Client: Which surface does this nanobody cover on its target, the transcription factor zinc-finger domain-containing protein from Methanomicrobiales?

The target sequence is MNGVNSCPRCSGHAVFKIEPSGRSHKSGYFQCPNCGLKLGEVVATNAVPDSAIQEYAAISWDRKAQRWRPEDE

The starting nanobody is QVQLQESGGGLVQAGGSLRLSCAASGTSVSTNPSGWYRQAPGKERELVASIIISGGTEYADSVKGRFTISRDNAKNTVYLQMNSLKPEDTAVYYCAVYDRKSLESGIIYEYWGQGTQVTVSS

Here is the predicted structure of the unmutated complex.
Amino acid sequence: MNGVNSCPRCSGHAVFKIEPSGRSHKSGYFQCPNCGLKLGEVVATNAVPDSAIQEYAAISWDRKAQRWRPEDE
Amino acid sequence: QVQLQESGGGLVQAGGSLRLSCAASGTSVSTNPSGWYRQAPGKERELVASIIISGGTEYADSVKGRFTISRDNAKNTVYLQMNSLKPEDTAVYYCAVYDRKSLESGIIYEYWGQGTQVTVSS
């Protein structure tokens, strides 16, 4: 589940992170540890398996990374 | 309209086997992750098995080696093969599909079946 495209800002390798989002939800996303770029955030209830969130977040990272432009920042 | 219909539950003796089916409509088991959960009386619902889009599977420790999740994309159906059943497997079993209606949305929609009873006698 770590096969996301390279970071579009710095070519680093983004890593999956997941954290609580309130008491009943969690948020998953990929973030480049080199430059901090964060793309592909997914919010789900605690019932959803982390692997499903990671898979969806990876798809979102790749799609958003393809369209990322420096001027968007 | 999303509908999930479980079938295959029933009464079985310890050591026996059952195969649960979850037929989906209005959502796709080939492009969305799915899972099986169970809930015994007085207990919290627990994840039993899940399968993600790429085919990766996860299992609760209590069922590893005994239960197998699978899917048939042509029939749009998810299965749970339950072998070596024990009385503690007695519960209502629910299937779920986690559908992200849009690739642009960060929101996952949860769809649940009505449940099928599995009773394992000692």

Consultant: It covers a strand (V42 to T45), the following loop (A47 to P49) and a helix (S51 to R67). Both chains are numbered sequentially, without an antibody scheme. Every structure and effect here is computed, not measured.

Client: Is the binder substitution E110P predicted to be deleterious to binding?

Consultant: No, it is advantageous and becomes the running best. In CDR3, the glutamate hydrogen-bonds to target T45 and rests against V48, while proline only grazes that region. Binder R100 loses its hold on target Y56 and S60, but binder I108 gains backbone hydrogen bonds with target V43 and T45. Better pairing with the strand may outweigh the losses.

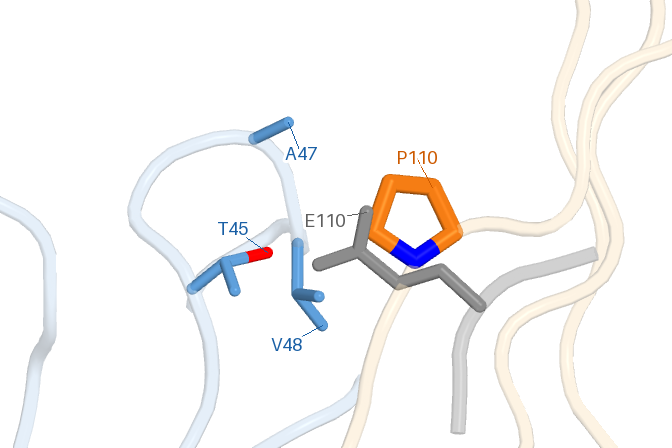
E110P beside target T45, A47 and V48, with the old side chain gray, the new one orange and target residues blue. The close-ups each come from a single predicted structure, whose polar contacts are dashed; the text follows the consensus of the predictions, so the two can differ.

Client: Where does the Y98L variant stand relative to the running best?

Consultant: Level in predicted binding, so tyrosine stays. Either side chain at this CDR3 position lies against target V48 and P49, and the backbone hydrogen bond to target Y56 persists. The ring appears dispensable.

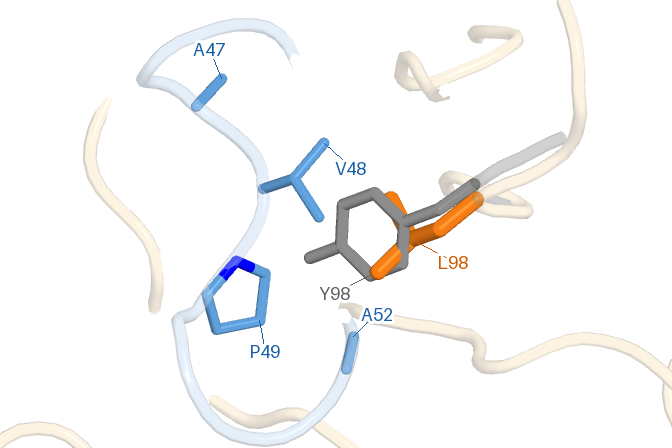
Y98L with target A47, V48, P49 and A52.

Client: Y98F with P110R: keep or toss, binding-wise?

Consultant: Toss; predicted binding worsens. Phenylalanine preserves the tyrosine's contacts, while arginine hydrogen-bonds to target T45 and touches A47. Binder R100 regains its contacts, but binder I108 loses its backbone bond to T45. That partial reversal points toward losing the proline as the cause, though neither substitution is tested alone.

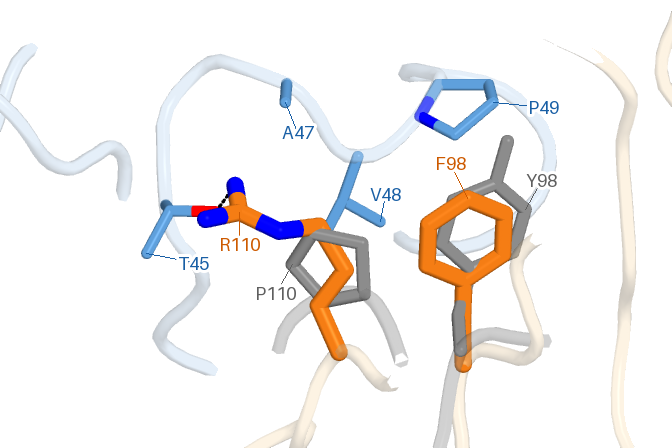
Y98F and P110R with target T45, A47, V48 and P49.

Client: Describe the change in predicted affinity resulting from Y109I.

Consultant: Predicted affinity rises, and this becomes the running best. The CDR3 tyrosine leans on target T45, whereas isoleucine only brushes T45 and V48. Its branched side chain might favor an extended backbone, but the contacts do not explain the gain.

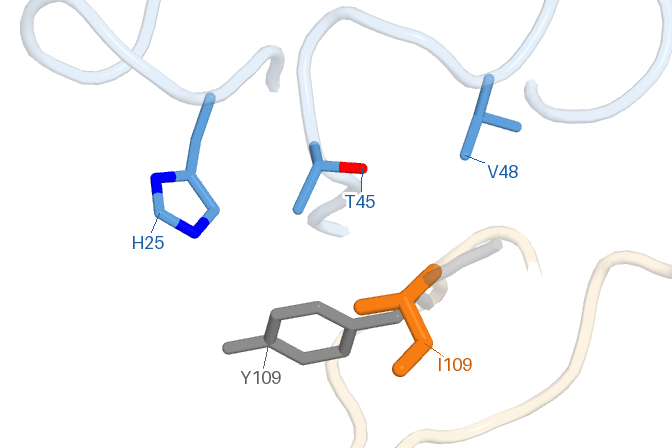
Y109I with target H25, T45 and V48.

Client: Does L103I harm binding?

Consultant: No, it is predicted to be neutral, and leucine stays. In the current pose, neither residue at this CDR3 position makes lasting contact with the target. Binder I107 slips away from target H25 and A44 at no apparent cost.

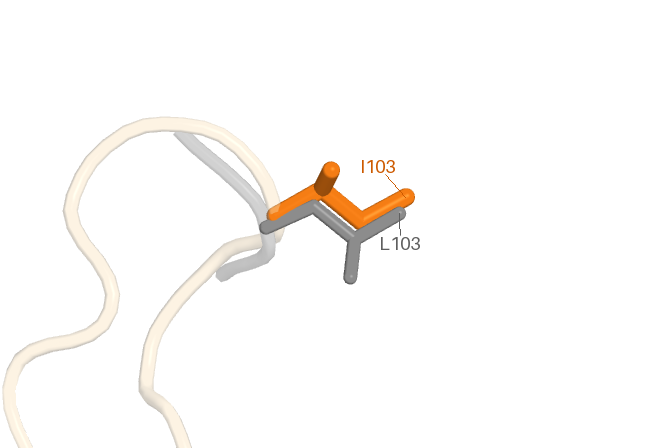
L103I, with no target residue near enough to draw.

Client: How does the I108W variant compare with the running best?

Consultant: It falls behind in predicted binding and is dropped. The CDR3 isoleucine nestles against target A44, V48 and Y56, bridging strand, loop and helix. Tryptophan keeps the backbone bonds but trades V48 for V42, suggesting that its broad ring fits this hydrophobic patch less well.

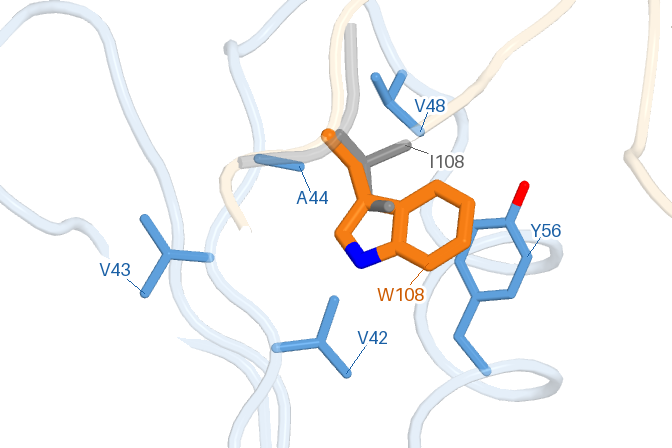
I108W among target V42, V43, A44, V48 and Y56.

Client: And I108S, keep or toss?

Consultant: Toss; predicted binding worsens sharply. Serine retains the backbone bonds to target V43 and T45 and still touches A44, but loses V48 and Y56. A small polar side chain probably leaves the patch unfilled, and backbone pairing cannot compensate.

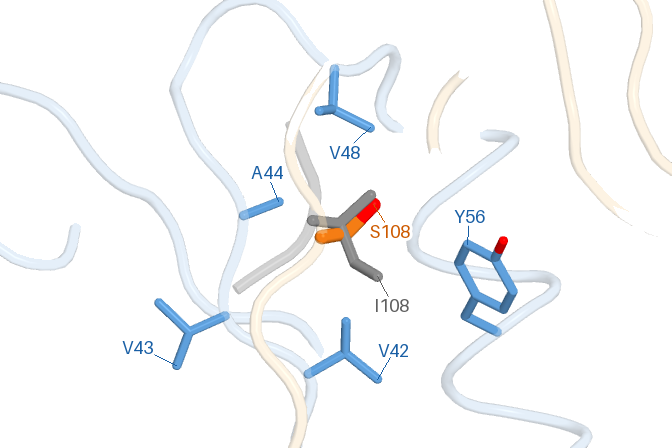
I108S among target V42, V43, A44, V48 and Y56.

Client: What does D99E do to predicted affinity?

Consultant: It falls, so aspartate stays. The substitution lengthens an acidic CDR3 side chain, but both versions only skim target Y56, leaving the decline unexplained.

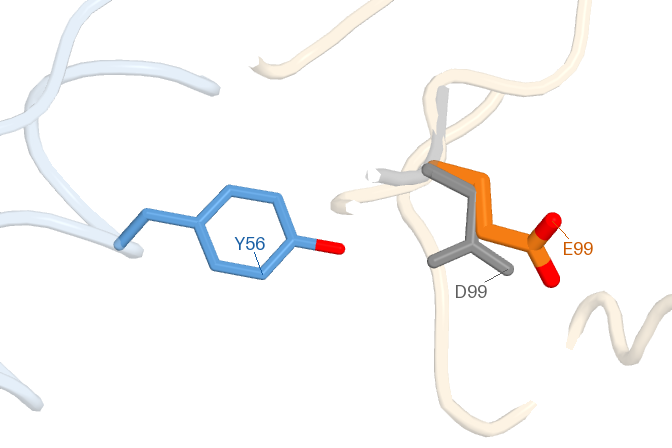
D99E near target Y56.

Client: Is I53F with Y98N deleterious?

Consultant: Yes, severely so in the prediction, and the pair is discarded. Binder I53, in CDR2, holds target E55 through side-chain contact and a backbone hydrogen bond, while binder Y98 meets target V48, P49 and Y56. The variant cannot be placed reliably on the target, so its contacts are unknown and neither substitution can be singled out.

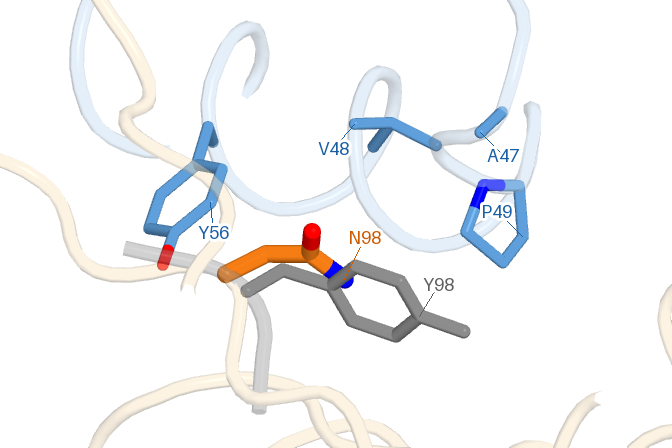
Y98N with target A47, V48, P49 and Y56.

Client: Where does the Y98H variant stand?

Consultant: Even with the running best in predicted binding, so it is not adopted. Histidine keeps the contacts with target V48 and P49 and the backbone bond to Y56. A smaller, more polar ring seems adequate here.

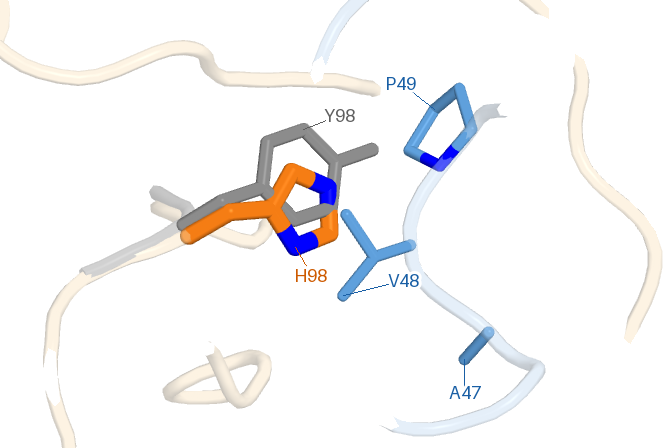
Y98H with target A47, V48 and P49.

Client: Keep or toss T31Y?

Consultant: Either; predicted binding is unaffected, and threonine stays. Both residues at this CDR1 position hardly reach target Y56, so the added ring seems to find nothing to grip.

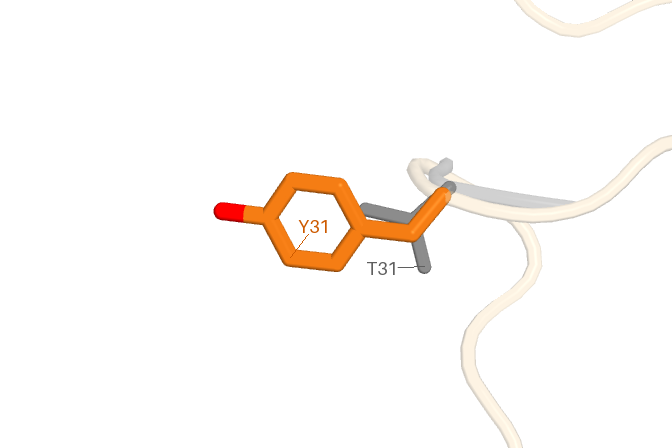
T31Y, with no target residue within drawing range.

Client: Describe the change in predicted affinity from R100L with L103I.

Consultant: It rises, and both enter the running best. Neither old residue has a stable target contact. Now binder L100 rests against target Y56 and makes a backbone hydrogen bond to it, while binder I103 lies along target S60, R63 and K64. Binder I107 loosens from the strand, but binder G106 bonds to the backbone of target V43, and binder I108 reaches target I53.

Hydrophobic side chains plausibly suit the tyrosine ring and the carbon stems of arginine and lysine. Since L103I alone is neutral, R100L appears necessary, though the pair may cooperate.

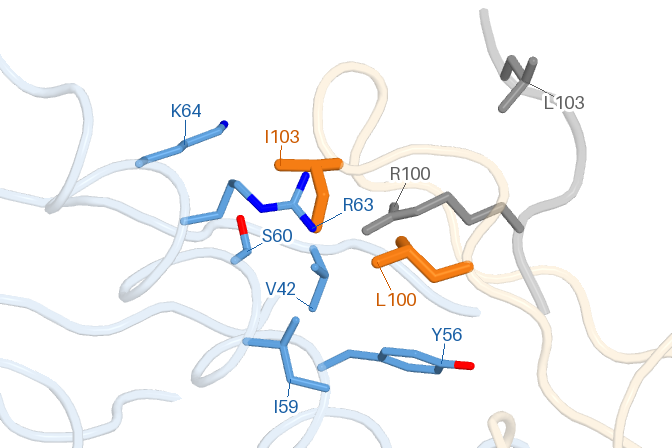
R100L and L103I with target V42, Y56, I59, S60, R63 and K64, the old binder overlaid on the new pose.

Client: Is E58F deleterious?

Consultant: No, the prediction is neutral, and glutamate stays. This CDR2 residue hydrogen-bonds to target S51, whereas phenylalanine finds no consistent partner. The bond apparently contributes little, perhaps because water competes for it.

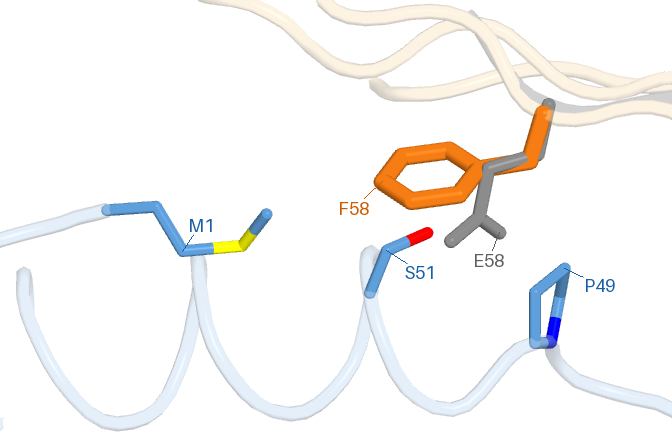
E58F with target M1, P49 and S51.

Client: Where does D99E stand against the present running best?

Consultant: Ahead in predicted binding, and it is carried forward. Both residues still only skim target Y56, so the contacts offer no reason. The same substitution loses before R100L and L103I are present, which suggests that its effect depends on the surrounding loop.

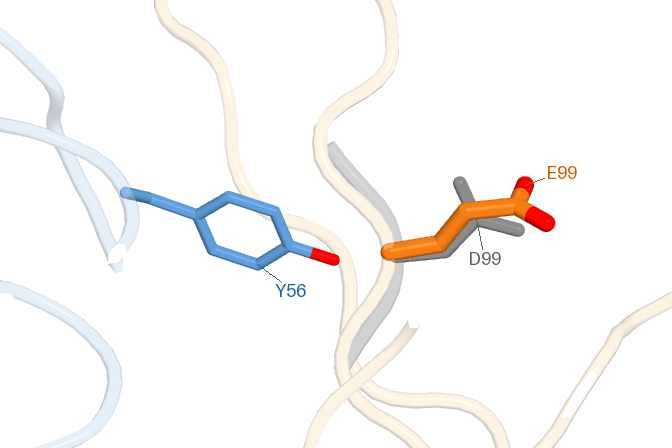
D99E beside target Y56.

Client: I107L: keep or toss?

Consultant: Either; predicted binding is unchanged, so isoleucine stays. Both CDR3 side chains have only glancing contact with target V43, so their branching probably matters little.

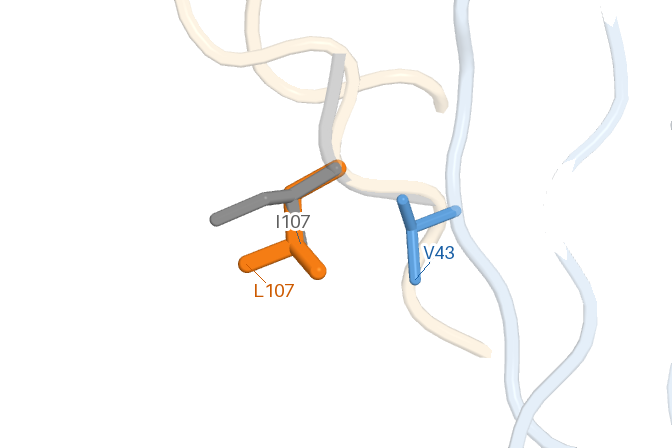
I107L beside target V43.

Client: How does predicted affinity respond to S54M with Y98D?

Consultant: It holds steady, and neither is adopted. In CDR2, methionine gives up serine's side-chain hydrogen bond to target E55, keeps the backbone one and touches target M1. Aspartate loses target P49 but retains V48 and the backbone bond to Y56. The backbone bonds may matter more than these side chains, although opposing effects could be cancelling.

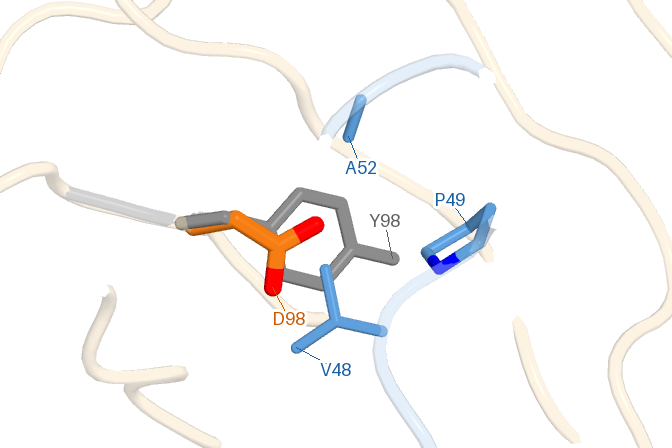
Y98D with target V48, P49 and A52.

Client: Is I108Q deleterious?

Consultant: Yes, predicted binding suffers greatly, so isoleucine stays. It touches target V42, A44, V48, I53 and Y56; glutamine keeps only V42, Y56 and the backbone bond to V43. The backbone bond to Y56 from binder Y98 disappears as one from binder T31 forms, and binder I103 leaves target K64. A polar amide seems poorly suited to this hydrophobic patch.

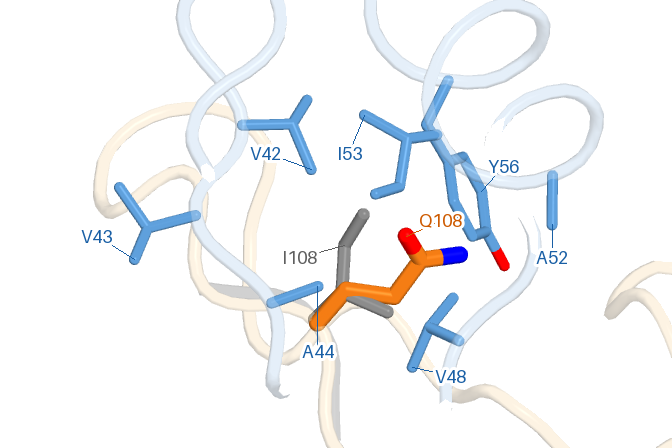
I108Q among target V42, V43, A44, V48, A52, I53 and Y56.

Client: Which design is best overall?

Consultant: The one carrying D99E, R100L, L103I, Y109I and E110P, all in CDR3. It is predicted to bind far better than the start, with a confidently modelled interface.

Its sequence is QVQLQESGGGLVQAGGSLRLSCAASGTSVSTNPSGWYRQAPGKERELVASIIISGGTEYADSVKGRFTISRDNAKNTVYLQMNSLKPEDTAVYYCAVYELKSIESGIIIPYWGQGTQVTVSS

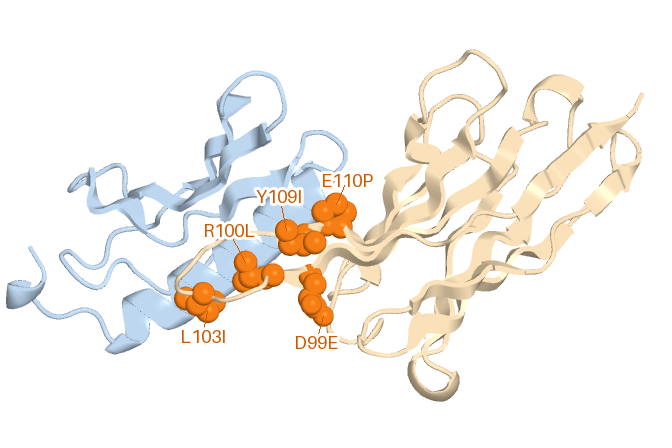
The final complex, with the target pale blue, the binder pale orange and side chains that differ from the start as orange spheres.

Client: What does this target want from a binder?

Consultant: The predictions favor a medium-sized aliphatic side chain at binder position 108, filling the patch formed by target V42, A44, V48, I53 and Y56, with backbone pairing to V43 alongside. They also favor leucine at 100 against target Y56 together with isoleucine at 103 along the helix, plus isoleucine at 109 and proline at 110. Glutamate at 99 helps only in the later loop.

The modelled interface also retains binder N32 and P33 at target Y56, binder I53 and S54 at target E55, and a salt bridge from binder E104 to target R67, though none is tested alone. Binder positions 31, 58 and 107 tolerate the replacements tried, and 98 accepts leucine or histidine. The predictions disfavor pairing I53F with Y98N, or Y98F with P110R, and placing anything bulky or polar at 108.